Designing a minibinder against an archaeal CYTH domain protein

The target is a CYTH domain-containing protein from unclassified Candidatus Altiarchaeales. The site spans several strands, a neighbouring helix and nearby loops, mixing charged side chains with nonpolar ones.

The target sequence: MIEIEVKARIDDFDDMGGRLDELGAEFQGMESHVDIYFNHPRKDFRRTDEALRVRKTDGRCFLVYKGPKIGDANTKTREEIEIGIDGDLCKDLVEILDRLDFRRAAVVRKDRWVYKTRNLEICLDDVEGLGKFIEVETLKEMSMNAEEIFDFMEKLGVSRDEFITESYLELLMHGV

The starting binder, 76 residues with three helices: LSEEEKARLRAEARREAFEAFRSLRDSFRAQARAAAAGEDDEDGLLEEGFLNNPEYLRQLRAINQQYISTDRALRQ

Here is the predicted structure of the unmutated complex.
């Protein structure tokens, strides 16, 4: 699956939430995430621009692979492969990866407010150690169209020169 | 109700829901941290075990459902 998303810093969830309301985005819920990122001694994912992540969230656990960035420098476009399992199994998943010599590279913790439009998913993130962000991506079943994301961000008052291409992992490590 | 007043009430409901969420999360994390006292928990995985706690999940769903219901009512 190819995902196209845009990230930017924001100052205030209440202000941005109001702007999202005015654009007709519907609130879907609040989530808490613990994202454990892995690397491997025989394949340095920072060098290959890949990511392997286990996400523990409210009663669920996800194993996610993200391929190298492709396309425009203003977007984070990547192949994404995701498997969801019961949250009670997350510890065992992490243990399996540990037994296979994957090493925990970082942990990213955040609170996420999720909104949707017909075509887009919008997340407001409060990331421990980094601050507040907005991410806007195309929904899985839509064709790839970065212009729709750019237009939506412009309506929110976020210009393209505010876009961030770094992942939260890269921002926390300080040395991408 | 005017559209302006509906928007204000939705914003108020959002703030209340966010505060309830953070209070819930912090309370259950603290309980999990206390239960993990003396255990090796360098990555914090034991203290985040509350994310699977059925009572946490029930209360989280209630908070989310209450806000979503209020928001939908105020959009009608």
């Amino acid at each position: 699956m190819i995902e196209i998303e845009v990230k930017a810093r924001i100052d205030d969830f209440d202000d941005m939430g109001g702007r999202l309301d005015e654009l007709g985005a519907e609130f879907q819920g609040m989530e808490s995430h613990v994202d454990i990122y892995f690397n491997h001694p025989r394949k340095d994912f920072r060098r290959t621009d890949e990511a392997l992540r286990v996400r523990k969230t409210d009663g669920r656990c996800f194993l996610v692979y993200k391929g190298p960035k492709i396309g425009d420098a203003n977007t984070k476009t990547r192949e994404e492969i995701e498997i969801g399992i019961d949250g009670d199994l997350c510890k065992d998943l992490v243990e399996i990866l540990d037994r296979l010599d994957f090493r925990r590279a970082a942990v990213v913790r955040k609170d996420r407010w999720v909104y949707k439009t017909r075509n887009l998913e919008i997340c407001l993130d409060d990331v421990e150690g980094l601050g507040k962000f907005i991410e806007v991506e195309t929904l899985k079943e839509m064709s790839m169209n970065a212009e729709e994301i750019f237009d939506f961000m412009e309506k929110l008052g976020v210009s393209r020169d505010e876009f961030i291409t770094e992942s939260y992992l890269e921002l926390l490590m300080h040395g991408v | 109700l005017s559209e302006e007043e509906k928007a204000r009430l939705r914003a108020e409901a959002r703030r209340e829901a966010f505060e309830a969420f953070r209070s819930l999360r912090d309370s259950f994390r603290a309980q999990a941290r206390a239960a993990a006292a003396g255990e090796d928990d360098e990555d914090g995985l034991l203290e985040e075990g509350f994310l699977n706690n059925p009572e946490y999940l029930r209360q989280l769903r209630a908070i989310n459902q209450q806000y979503i219901s209020t928001d939908r009512a105020l959009r009608q």

Every structure and outcome here is computed, and none is measured. Each step makes substitutions in the binder and is compared with the running best, initially the starting design.

What does R10->S/F18->L/R25->Q do in the first helix? The variant ranks far lower. Binder R10 and R25 trade salt bridges with target D21 and D111 for hydrogen bonds to D21 and S32, and binder R29 loses its bridge to target E128. Leucine still lies against target W113. Lost charge pairing is a plausible cost, although the leucine may matter too.

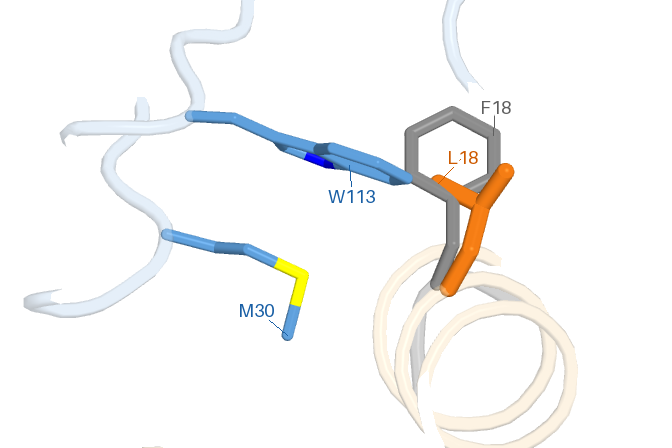
F18->L beside target M30 and W113, with the old side chain gray, the new one orange and target residues blue. These views use one predicted model apiece and draw its polar contacts as dashes; some don't hold up in repeat predictions, and the text doesn't count them.

How does G44->E/Y67->W/I68->S fare? It is a poorer predicted binder. The loop glutamate gains a salt bridge to target R104 and touches V107, while tryptophan keeps the contact with target F27. However, serine gives up a light touch on target F27 and Q28, binder D43 stops packing against R104, and the bridge to target E128 disappears. These losses may outweigh the new charge pair.

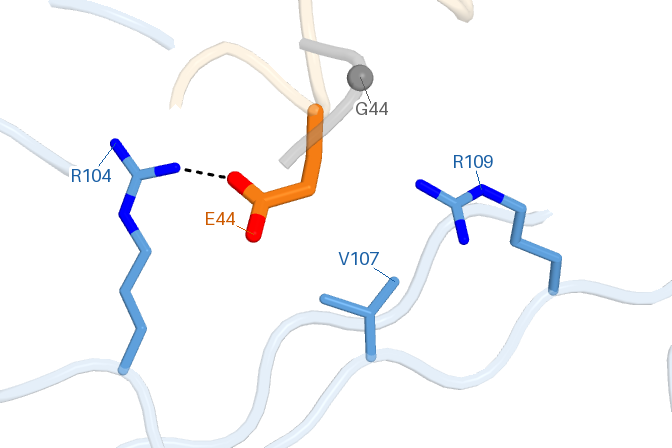
G44->E with target R104, V107 and R109.

What happens when two leucines shrink, in L51->A/L57->V? This is predicted to weaken binding. Alanine keeps the backbone hydrogen bond to target G59 but no longer reaches K56 and T57, and valine only grazes target D58 and G59. Binder Y56 also loses its hydrogen bond to D58. The longer side chains probably help fill the space around this target loop.

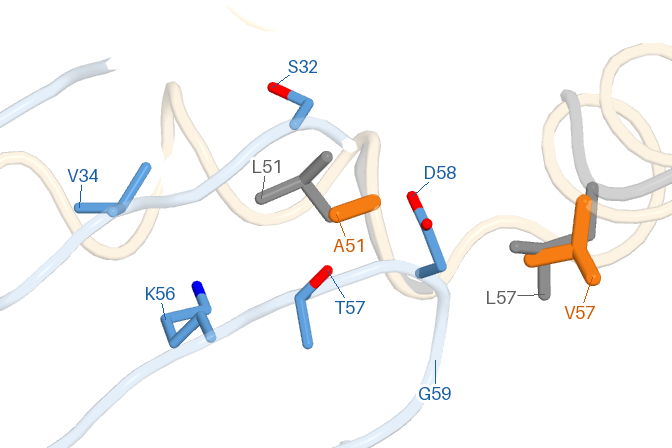
L51->A/L57->V with target V34, K56, T57, D58 and G59.

And R15->Y on its own? The rank is essentially unchanged. Arginine rests against target D14, whereas tyrosine finds no lasting partner, so this contact seems to contribute little.

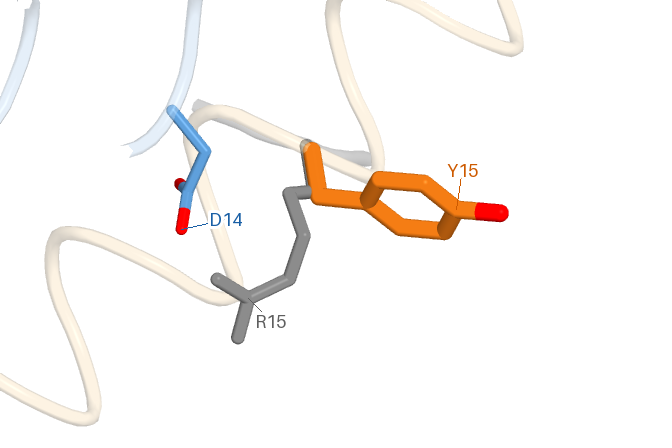
R15->Y beside target D14.

What about A17->L/F18->M? The pair comes out about level in the prediction. Where alanine only brushes target M30, leucine packs against F27, M30 and W113. Methionine keeps target W113 and adds F13. The extra nonpolar contact brings no net gain, and the running best stays.

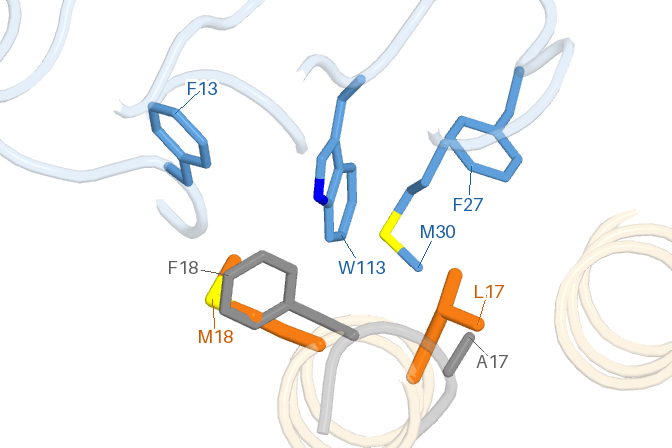
A17->L/F18->M among target F13, F27, M30 and W113.

Where does R14->L/F18->L land? It falls far behind in the prediction. Binder R14 lies along target G17 and W113 and pairs with D21; its uncharged replacement gives all this up and touches F27 instead. L18 still meets target W113. Losing the arginine is a likely cost, but leucine at 18 again accompanies a large drop.

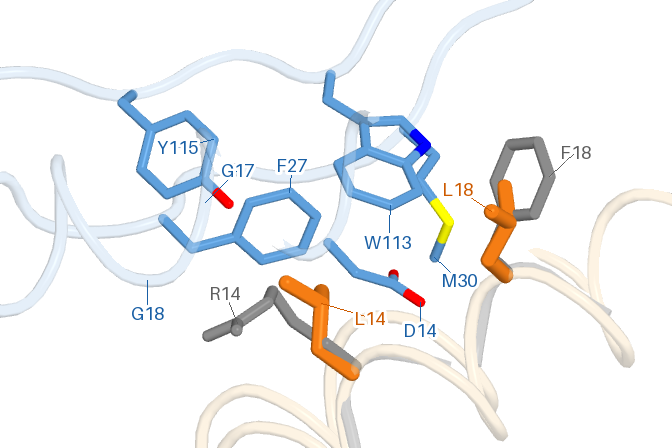
R14->L/F18->L with target G17, F27, M30 and W113.

How does R15->N/L45->I compare? It ranks lower. Asparagine makes only a glancing contact with target D14, and isoleucine sits against target I36 as leucine does. The contacts explain little. Since position 15 accepts tyrosine, suspicion falls on the shape of isoleucine, though neither substitution is tested alone.

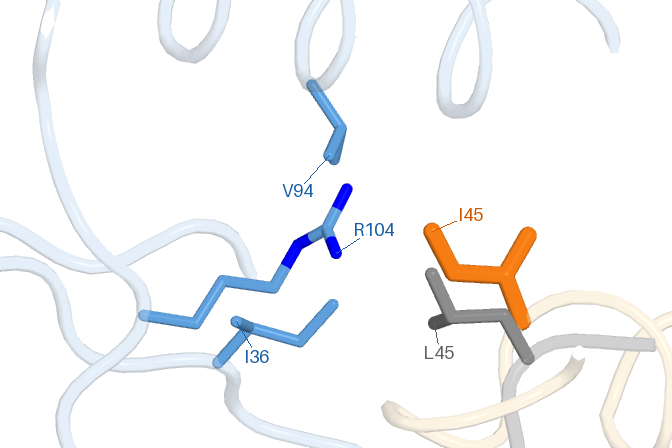
L45->I near target I36, V94 and R104.

What does R14->K, which keeps the charge, do? It is predicted to weaken binding. Lysine retains the salt bridge with target D21 and the contact with W113, and swaps packing on G17 for hydrogen bonds to the G17 backbone and Y115. These contacts show no obvious deficit. Perhaps arginine's broad, flat guanidinium group fits here better than a compact amine.

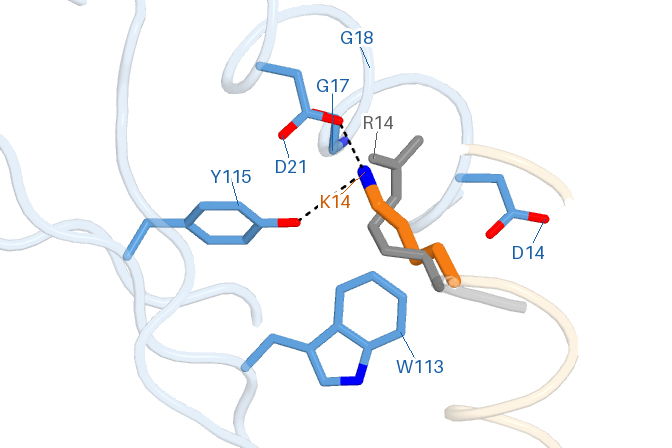
R14->K with target G17, D21, W113 and Y115.

And if that charge is reversed, in R14->E/L57->I? The result is a poorer predicted binder. Glutamate forms a hydrogen bond to target Y115, but the bridge to D21 and the packing on G17 and W113 are gone. Isoleucine preserves the contacts with target D58 and G59. An acid near the acidic target helix is the likelier culprit.

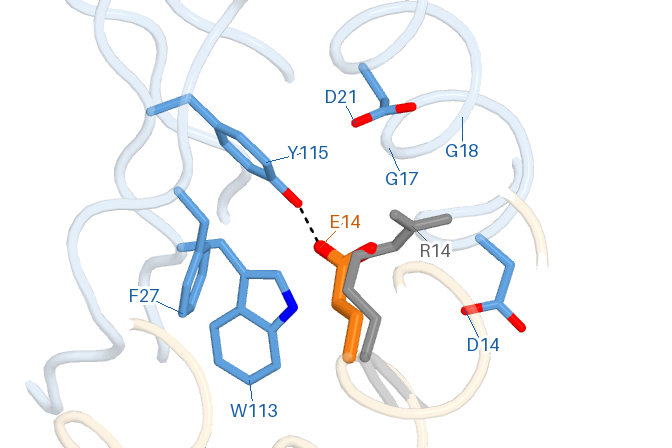
R14->E/L57->I, seen at position 14 with target D14, D21, W113 and Y115.

What comes of R14->K/F18->L/N64->Y? The variant ranks far lower, and the prediction cannot place it reliably on the target. There are therefore no new contacts to interpret. The original residues engage target D21, W113 and the M30 backbone, among others, so separate parts of the interface are altered at once.

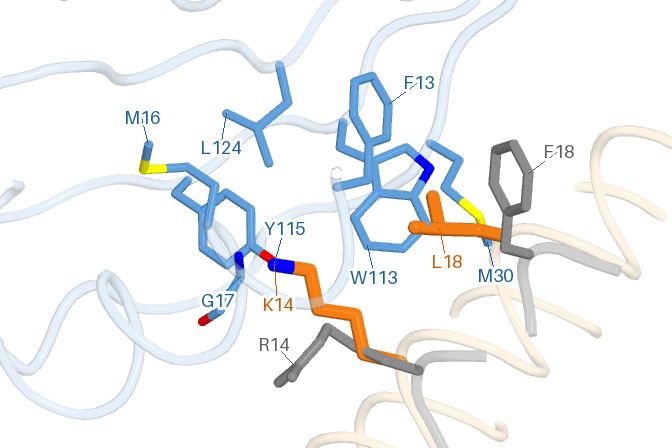
R14->K/F18->L, with the variant laid onto the earlier design's pose, near target G17, M30, W113 and Y115.

How does F21->K/E48->D/L60->M do? It comes out behind in the prediction. Binder F21 covers target M30, E31, S32 and D111; lysine hydrogen-bonds to S32 and the E31 backbone but leaves D111. Methionine scarcely reaches target D58, and packing on target I36 and G29 is lost elsewhere. Aspartate keeps glutamate's contacts with target V34 and R109, so looser packing is the more plausible cause.

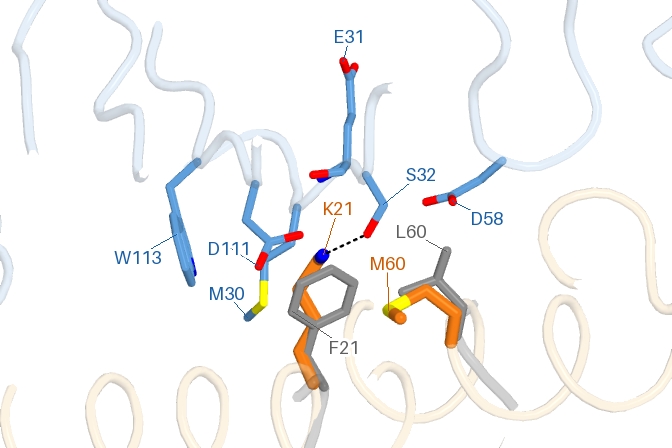
F21->K/L60->M with target M30, E31, S32, D58 and D111.

What is the effect of F18->I/Y56->L? This is a much poorer predicted binder. Isoleucine touches target W113, but binder R14 no longer does. Leucine lacks tyrosine's hydroxyl and loses the hydrogen bond to target D58, while binder L60 leaves that residue too. Binder R29 also ends up near the like charge of target R109. Either substitution could be responsible.

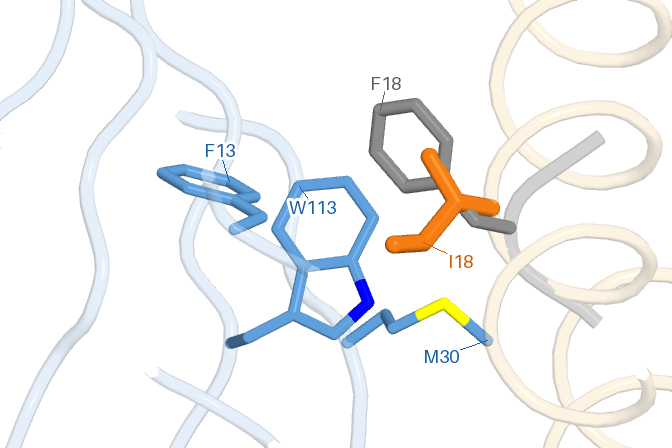
F18->I with target F13, M30 and W113.

What about F18->A alone? It ranks higher and becomes the running best. Alanine still contacts target W113, and binder I68 now packs against target F27. A small side chain may let the helix settle more comfortably. Size cannot be the whole story, since every variant with leucine or isoleucine here ranks far below the phenylalanine design, while the methionine variant holds level. Branched aliphatic shapes may fit especially badly, although they always come with other substitutions.

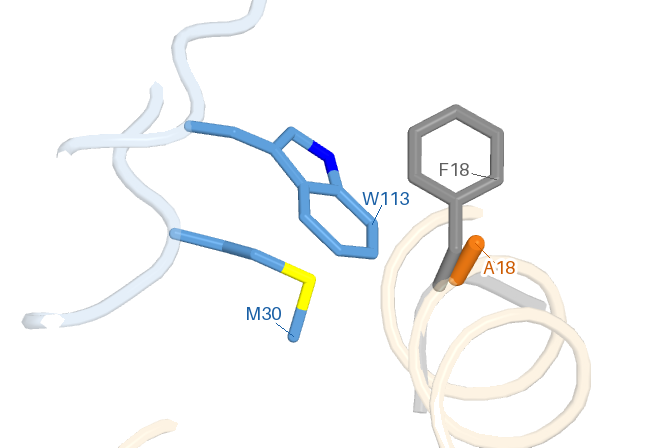
F18->A beside target M30 and W113.

With alanine carried forward, what does Y67->F do? The prediction hardly moves, and the running best stays. Either ring packs against target F27, suggesting that the hydroxyl is dispensable. Binder R14 loses a hydrogen bond to the target D14 backbone at no evident cost.

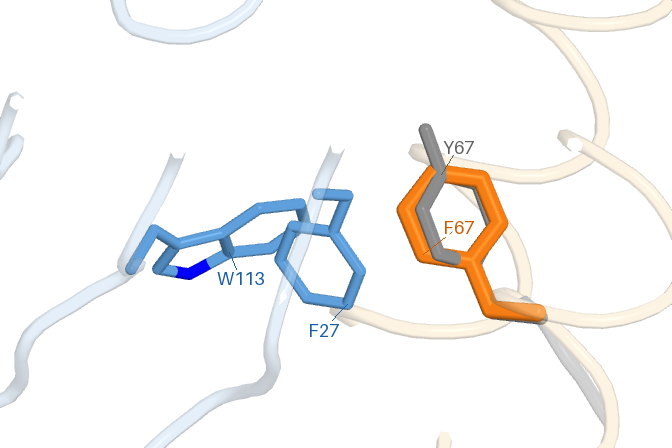
Y67->F with target F27 and W113.

How does E48->D/Y67->M turn out? It comes out ahead in the prediction, and both substitutions are kept. The shorter acid still meets target V34 and pairs with R109, while methionine takes over the contact with target F27. Binder L51 gains target V34, though R14 loses its bonds to target D14 and F21 leaves target E31. A snugger second helix is possible, but E48->D also appears in an earlier, lower-ranked variant, and neither substitution can claim the gain alone.

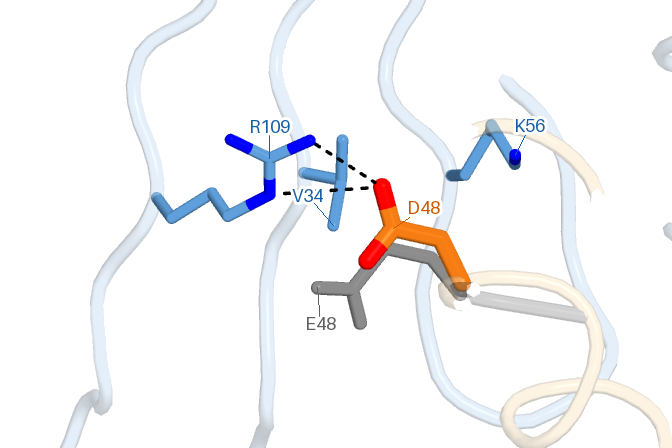
E48->D with target V34, K56 and R109.

What follows from N64->T? The design ranks lower. Asparagine packs against target G29 and hydrogen-bonds to the M30 backbone, whereas threonine merely skims that strand. Binder L51 also loses target V34. The longer amide side chain probably reaches a backbone partner that threonine cannot.

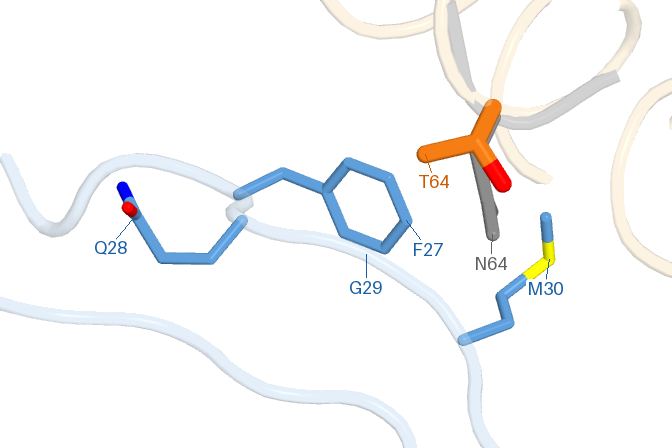
N64->T along target F27, Q28, G29 and M30.

What does D43->F/G49->D/D71->M bring? It is predicted to strengthen binding and becomes the running best. In the binder's loop, phenylalanine gives up a salt bridge with target R104 to lie across R104, A105, A106 and V107, with a backbone hydrogen bond to R109. Binder L45 gains V107 as well. Aspartate adds a salt bridge to target K56 where glycine has no steady partner. Methionine removes a negative charge near target D21, although binder R75 loses its bridge there. Each substitution could help, and their shares are unknown.

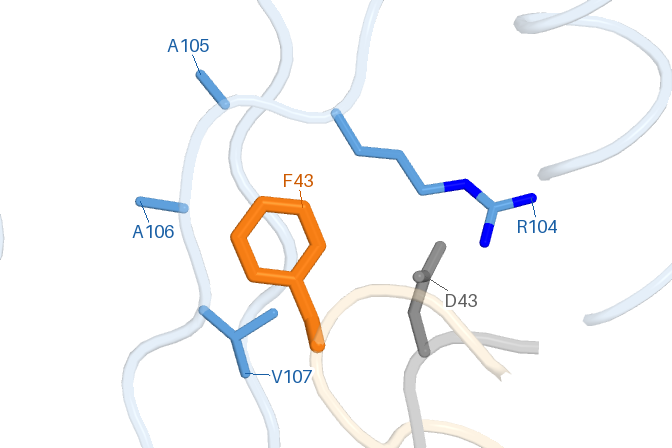
D43->F against target R104, A105, A106 and V107.

The best design overall carries F18->A/D43->F/E48->D/G49->D/Y67->M/D71->M. It ranks far higher than the start, and its interface is predicted with confidence.

The final sequence: LSEEEKARLRAEARREAAEAFRSLRDSFRAQARAAAAGEDDEFGLLEDDFLNNPEYLRQLRAINQQMISTMRALRQ

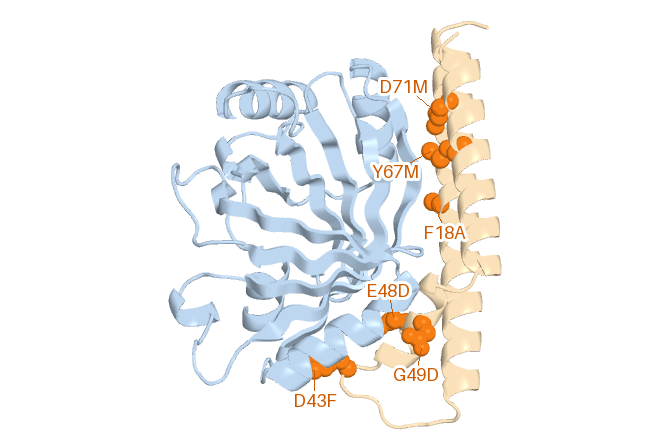
The final complex, with the target pale blue, the binder pale orange and side chains that differ from the start as orange spheres.

What, then, does this target want? Along the first helix, the predictions favor positive charge facing target D21, D111 and E128, supplied by binder R10, R14, R25 and R29. The evidence is clearest at 14, where even lysine falls short of arginine. They favor alanine at binder 18 against target W113, and the best design keeps phenylalanine at 21 over target M30 and S32.

Further along, the favored combination has binder F43 across target R104 to V107, and aspartates at 48 and 49 facing target R109 and K56. Leucines at binder 45, 51, 57 and 60 supply packing, Y56 and N64 supply hydrogen bonds to target D58 and the M30 backbone, and M67 and I68 cover target F27. Much of this rests on substitutions made together.

The predictions argue against replacing binder R14 or shortening N64 and, less directly, against leucine or isoleucine at 18, smaller side chains at 51 and 57, and acids near target D21. Added contacts alone are no guarantee of a better predicted binder.